# Mutating a minibinder against a DUF1819 family protein

The surface this binder covered was mostly helical, with leucines and tyrosines set among charged side chains and histidines. It belongs to a DUF1819 family protein from Bacillota, and the binder was an 81-residue helical miniprotein.

Target: MKNYSAGFTSAGLFKQEIREVLRLRKKGLSRKEIEQAVLDHNLFQMRSEAGIRDKLQKVFQRINSFDETLLESYIEGTRFEENALILYSYLHSYRLPYEFFREIVLYDYLHHQGLLRKVELDLFFERKESEVEEIARWSPRTKQRLISSMLMFFRECGLLTKVEKEVYRITPLHINQQLKEYAHVHFPLLALLTTLR

Starting binder: SELEKALDKLEKAGMEELAKWVRKQYKEGGNLRDVIRVLLKAIDAIESSSSSSSSESREAIKILQQIAAILVDEEEEEEEQ

Folding the sequences together gives this model.
Amino acid sequence: MKNYSAGFTSAGLFKQEIREVLRLRKKGLSRKEIEQAVLDHNLFQMRSEAGIRDKLQKVFQRINSFDETLLESYIEGTRFEENALILYSYLHSYRLPYEFFREIVLYDYLHHQGLLRKVELDLFFERKESEVEEIARWSPRTKQRLISSMLMFFRECGLLTKVEKEVYRITPLHINQQLKEYAHVHFPLLALLTTLR
Amino acid sequence: SELEKALDKLEKAGMEELAKWVRKQYKEGGNLRDVIRVLLKAIDAIESSSSSSSSESREAIKILQQIAAILVDEEEEEEEQ
Repeated sequence: MKNYSAGFTSAGLFKQEIREVLRLRKKGLSRKEIEQAVLDHNLFQMRSEAGIRDKLQKVFQRINSFDETLLESYIEGTRFEENALILYSYLHSYRLPYEFFREIVLYDYLHHQGLLRKVELDLFFERKESEVEEIARWSPRTKQRLISSMLMFFRECGLLTKVEKEVYRITPLHINQQLKEYAHVHFPLLALLTTLR
Repeated sequence: SELEKALDKLEKAGMEELAKWVRKQYKEGGNLRDVIRVLLKAIDAIESSSSSSSSESREAIKILQQIAAILVDEEEEEEEQ
């Protein structure tokens, strides 16, 4: 079981950064060669070499779960496949977002007319604070940043669509049939968060 | 069927009573949303245990997720008809 981490406050979608790294990997570059190419050509468009190395480490961590099929689907698919794989990588990487998805999002999708209210995210954090000492130790400012970060991530990848103030529609991410069938066998969490397009 | 294959895996993973119950509910036209809820609770129970990082636990979670994904898809198809 993974430790609880507040690291997802700094975890962007990394859509373009992931795409650049996967393109280089598809060309046959090693991890070292990819790092050098990112630095040499400033592929992340950043001023600081230390900042580039830090983001690259996070990108590699995010795609660590990708096999060659998921890599190919990201590069060759539409933005629908891109978004689904980004969400999968986020839920795979971070325990608290994964638990929120499993415990709240999926339940509301099946039982509450597919609507999620922001107060449910607030109450989820309050419950986790009472159950997990690590989470109880985080400052109130950190917890608010985490709540905002999760909500923004789910909205940007397309899982949540705002329909009213603090009310969101839950929309499973649409992917092509080939990827959906593959996910059912090899990546069932990806299959759970998606629907056939 | 893919559901039967996944239920066979669940039995082999040591969750025979859960697999029997899911199979019965499915055959009898039980509420698939309730079945999915039970599967998600089973995942939560495994992940909350002290042995949740074992290879056996990770495999059981994957199988439960697989069954849940199949049933969610079936609920979506029924809704669209």

Every structure and outcome here was computed, with binding judged by how a model scored the interface, and nothing was measured.

In the starting model, binder helix 3 ran along the target from Y98 to L110, while helix 4 covered the region from K180 to T195 and reached Y109. Each design was compared with the baseline, the best sequence up to that point.

## A68F

A68F was predicted to weaken binding sharply. The binder's A68, on helix 4, had only grazed target L192, and with phenylalanine the model found no convincing placement for the binder. There may be too little room for a ring here.

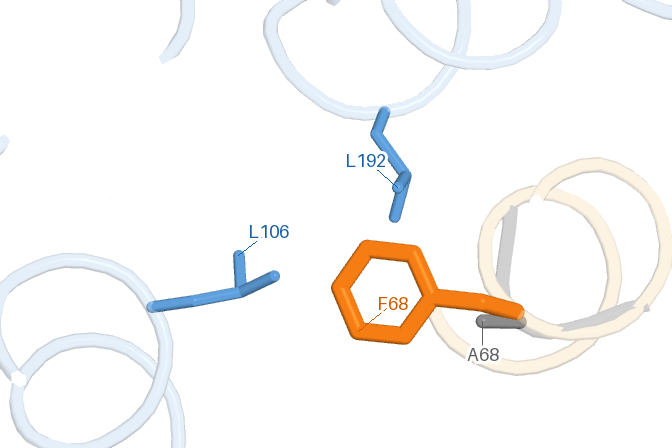
A68F laid onto the earlier pose near target L106 and L192, with the old side chain gray, the new one orange and target residues blue. Here and below, any dashes link polar atoms that lie close in one sampled model; the discussion ignores those that don't recur across predictions.

## L40F/Q65T

This pair scored about level with the baseline. The binder docked differently: position 40 on helix 3 left target L106 for H184, A191, L192 and T195, and position 65 on helix 4 traded P188 and L189 for Y109. The new arrangement offered no predicted advantage and was not kept.

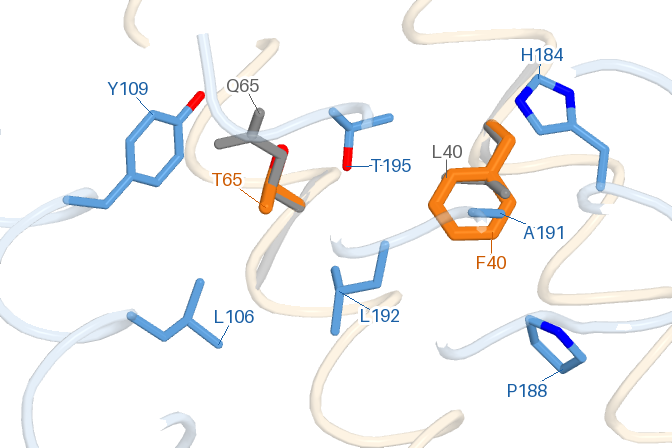
L40F/Q65T, with the old binder laid onto the new pose, among target L106, Y109, H184, P188 and L192.

## Q66F/A69G

Q66F/A69G came out behind in the prediction. On helix 4, Q66 had hydrogen-bonded to the backbone of target H184, and A69 had rested on A191 and L192. The variant had no reliable pose. Phenylalanine's side chain cannot make that bond, and glycine removes a methyl group and loosens helices, so either could be responsible.

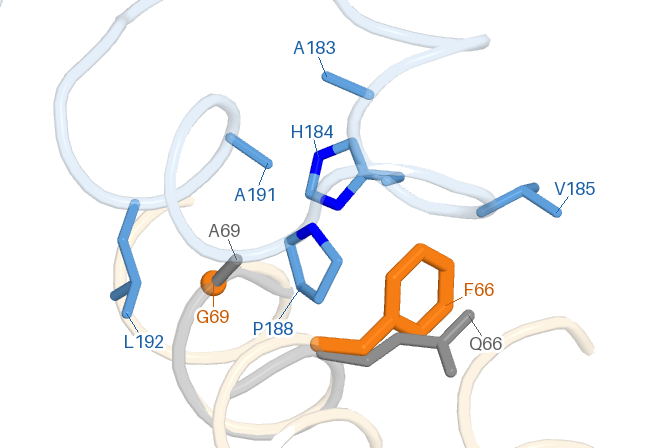
Q66F/A69G laid onto the earlier pose beside target H184, A191 and L192.

## A69M/D73S

Together, A69M and D73S were expected to hurt. The binder's D73 had formed a salt bridge with target K180 and a hydrogen bond with H184. In a changed pose, S73 bonded to Y98 instead, while M69 lay among Y98, F101, R102, L106, L189 and L192. Methionine's broad contact apparently did not make up for the original arrangement.

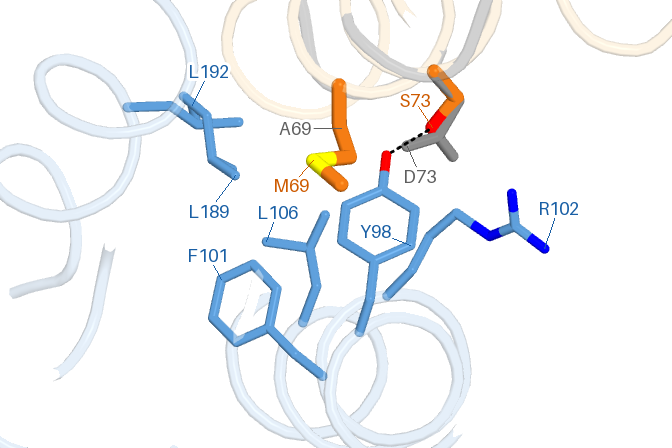
A69M/D73S, with the old binder laid onto the new pose, near target Y98, F101, R102 and L106.

## E2M/E17K

The model predicted stronger binding for E2M/E17K, which became the baseline. On binder helix 1, E2 had made no lasting target contact, whereas M2 settled against H184, a plausible partner for a flexible nonpolar chain. Position 17 on helix 2 stayed out of contact, and binder E80 gained a salt bridge to target R197. Neither mutation was tested alone, so the credit is shared.

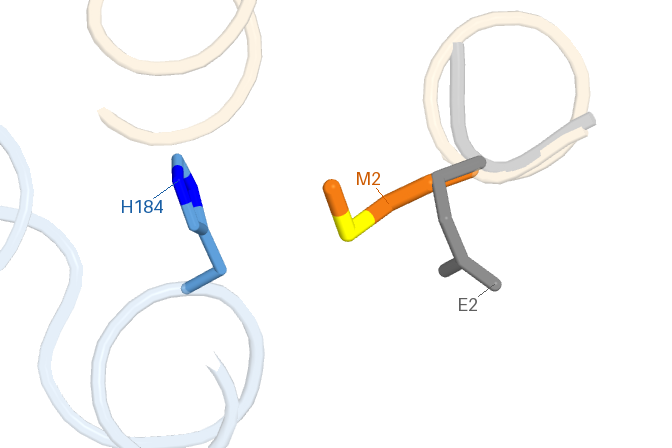
E2M beside target H184.

## I61V/E79L

I61V/E79L scored above the baseline and was carried forward. Both sites are on binder helix 4. Valine only brushed target Y98, as isoleucine had, and position 79 had no stable contact before or after. Binder E47 picked up a backbone hydrogen bond with target R95, but the mutated residues' own contacts do not explain the gain.

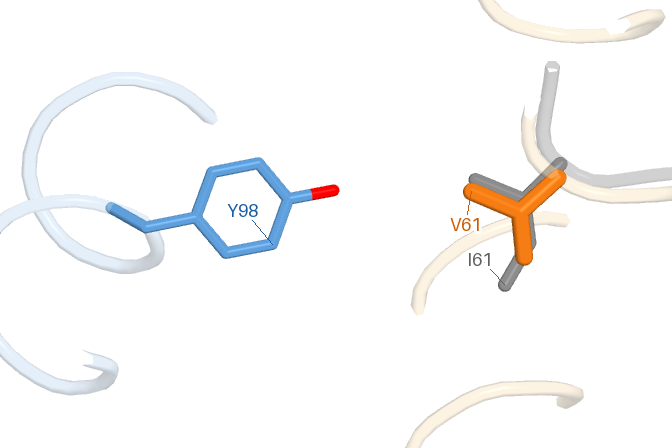
I61V near target Y98.

## R33P

R33P was predicted to strengthen binding and joined the baseline. The binder's arginine had hydrogen-bonded to the backbone of target L110, while proline nestled against L110 and H111. A compact nonpolar ring seems to suit this spot, and it sits near the start of helix 3, where helices tolerate proline well.

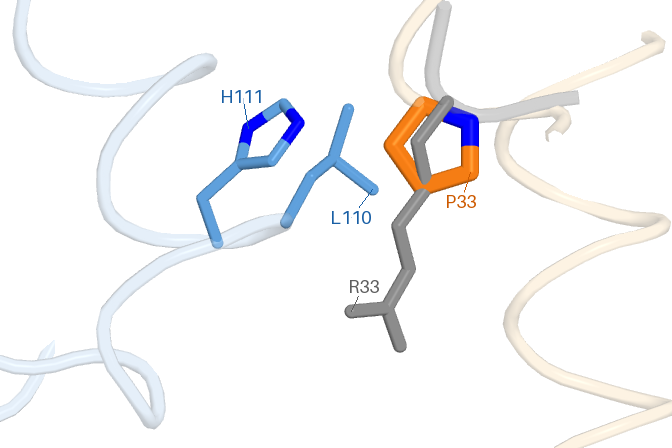
R33P next to target L110 and H111.

## D44E

D44E left the prediction essentially unchanged and was not adopted. On binder helix 3, D44 had made a salt bridge with target R102 while sitting near the like-charged E103. The longer glutamate still touched R102 and stayed near E103, but lost the bridge, and binder L40 lost contact with R102. That particular bridge may therefore be dispensable.

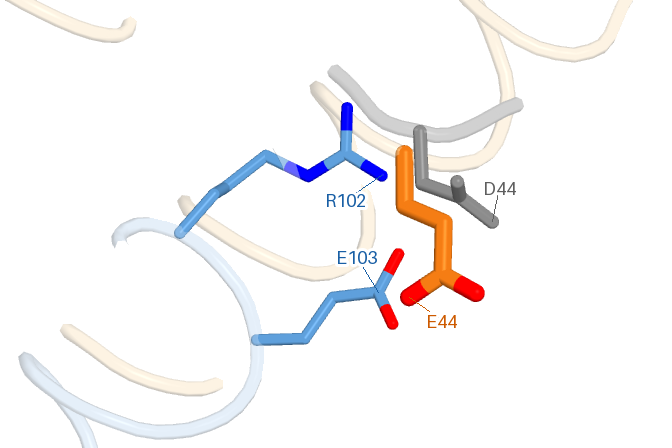
D44E with target R102 and E103.

## M2L/L40E

M2L/L40E fell far behind in the prediction. Binder M2 had touched target H184, and L40 had lain against R102 and L106. Afterward, the model could not settle on a pose. Burying a carboxylate where leucine met leucine is a likely cost, though M2L may have contributed.

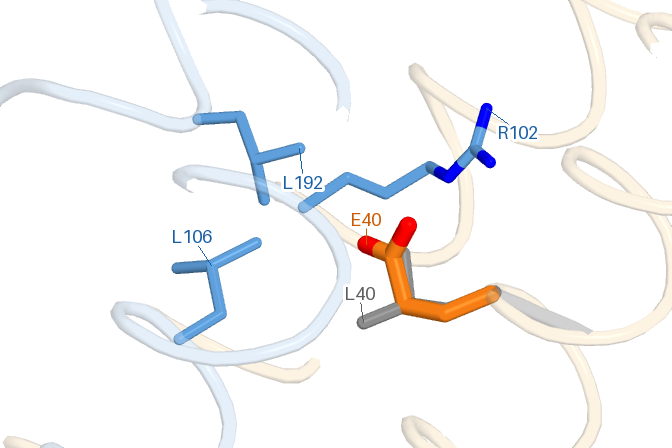
L40E laid onto the earlier pose among target R102, L106 and L192.

## I36L/E77D

This design scored below the baseline. On binder helix 3, leucine met target L110 just as isoleucine had. On helix 4, D77 gained a salt bridge to R197 where E77 had no lasting partner. Binder Q65 also reached L192, while L40 slipped off R102. Even with a new salt bridge, the overall fit was apparently poorer.

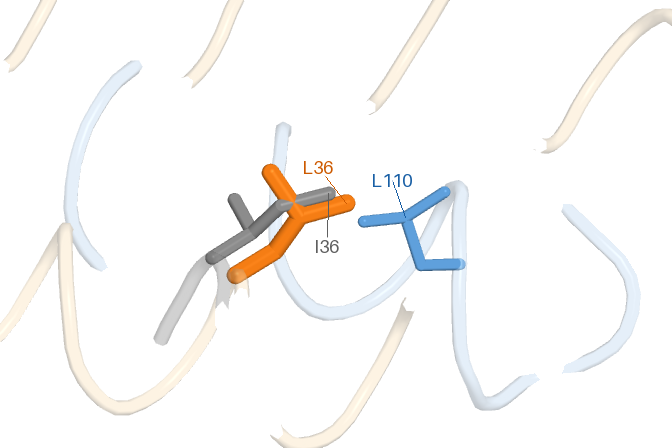
I36L against target L110.

## E77D

Alone, E77D made no real difference to the prediction, and the baseline stood. Neither acid held a steady target contact. This points to I36L, alone or in combination, as the previous design's problem, perhaps because isoleucine's branching fits better against target L110.

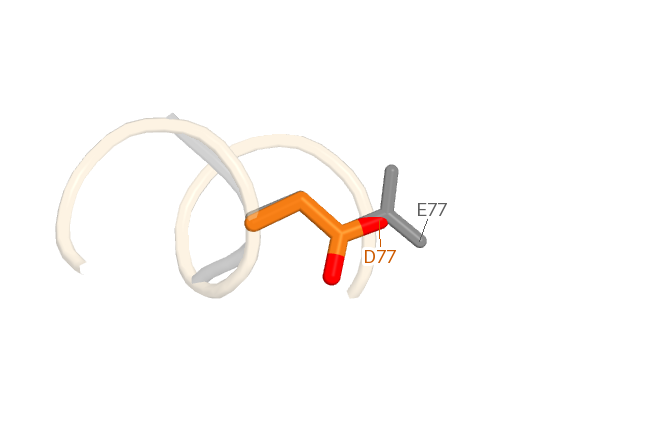
E77D, with no target residue close enough to draw.

## E76L

E76L was expected to hurt badly. Binder E76, on helix 4, had hydrogen-bonded to target Y109 and T195. Leucine still leaned on Y109 but could make neither bond, and binder P33 lost touch with L110. The site appears to need a polar group that can accept hydrogen bonds from those hydroxyls.

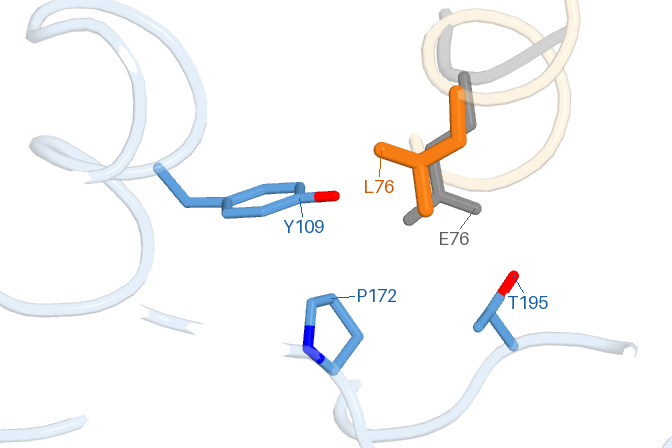
E76L among target Y109, P172 and T195.

## E47M/Q65T

Predicted binding weakened greatly with E47M/Q65T. Binder E47, on helix 3, had formed a salt bridge with target R102 and a hydrogen bond with Y98. In this baseline, Q65 also bonded to Y98 and touched P188. No trustworthy pose remained. Losing the acid is a plausible cause, but Q65T had been tolerated only in another pose alongside L40F, so it cannot be cleared.

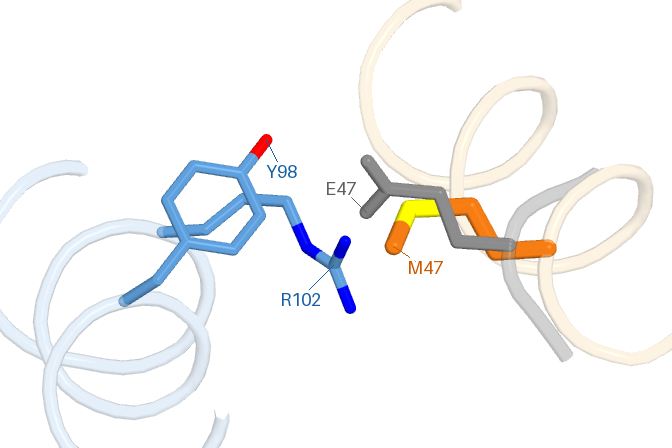
E47M near target Y98 and R102.

## L40F/E76L

L40F/E76L scored far below the baseline. Binder F40 kept target R102 and L106 and added L192, while L76 again lacked the hydrogen bonds to Y109 and T195. Binder E47 also lost its bond to Y98, and both it and D44 drew near the like-charged target E99. E76L had already been costly alone, and the larger ring did not rescue it.

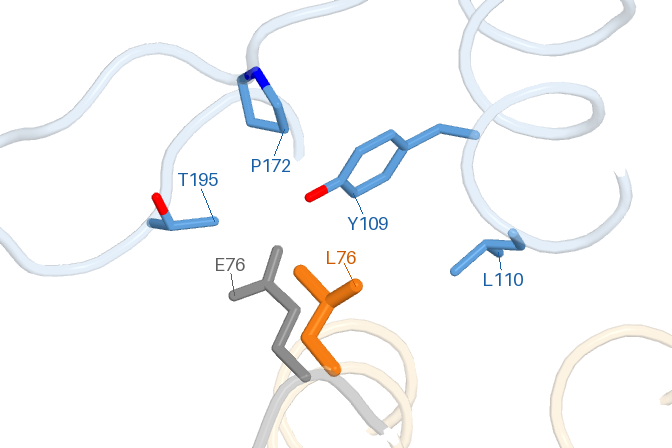
E76L with target Y109, L110, P172 and T195.

## D73E

D73E came out far behind in the prediction. Glutamate kept the salt bridge to target K180 and the hydrogen bond to H184, and pressed against both residues. Binder Q65 gained L192, but P33 came away from L110 and H111, and D44 no longer rested on R102. The extra methylene may have preserved the local bonds at the price of shifting helix 3.

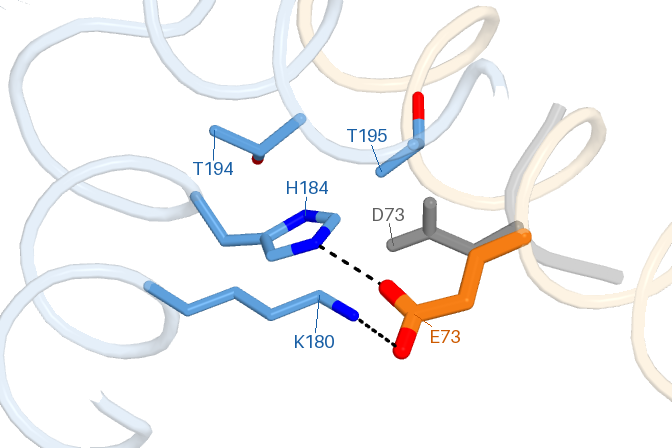
D73E among target K180, H184, T194 and T195.

## A68I/A69Q

A68I/A69Q was predicted to weaken binding severely. The binder's alanines had faced target L192, with A69 also on A191, and their larger replacements left no credible pose. As with A68F, crowding is a reasonable inference, although the two mutations cannot be separated.

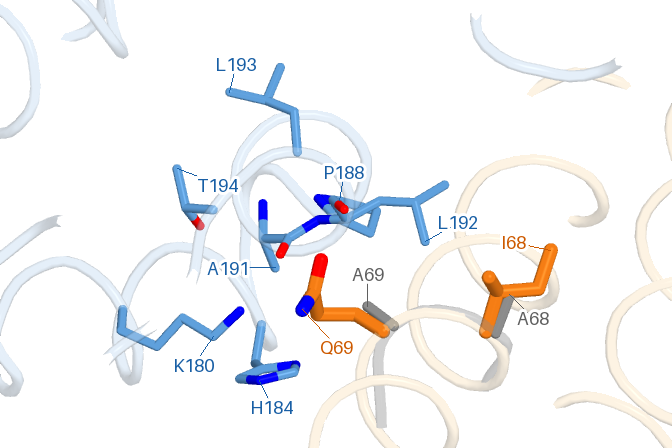
A68I/A69Q laid onto the earlier pose near target P188, A191 and L192.

## The final design

The best design carried E2M/E17K/R33P/I61V/E79L. It scored far above the starting binder, with a confidently predicted interface.

Final binder: SMLEKALDKLEKAGMEKLAKWVRKQYKEGGNLPDVIRVLLKAIDAIESSSSSSSSESREAVKILQQIAAILVDEEEEELEQ

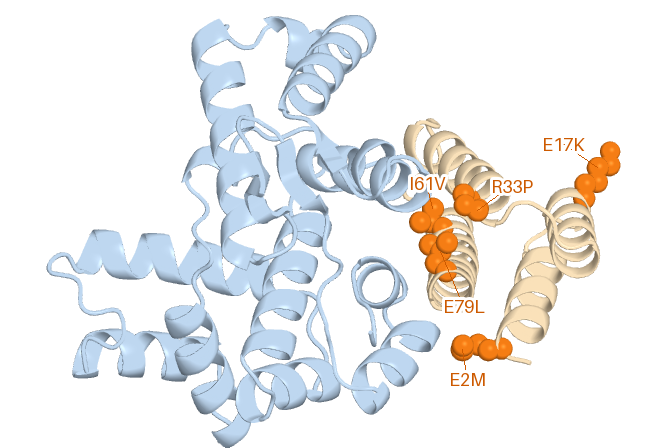
The final complex, with the target pale blue, the binder pale orange and side chains changed from the start as orange spheres.

## What the predictions favor

On binder helix 3, the predictions favor nonpolar contact with target L106, L110 and H111: proline at 33, isoleucine at 36 and a hydrophobic residue such as leucine at 40. Binder E47 paired with target Y98 and R102, although it was never mutated alone, and either acid served at 44.

On helix 4, the clearest preferences were for aspartate at 73, facing target K180 and H184, and glutamate at 76, facing Y109 and T195. Alanines at 68 and 69 suited the close approach to A191 and L192. Binder Q66 and M2 both met target H184, though neither one's contribution was isolated.

The predictions argue against bulk at 68, a longer acid at 73, leucine at 76 and probably an acid at 40. Added contacts were no guarantee of a better design, as several came with losses elsewhere on the interface.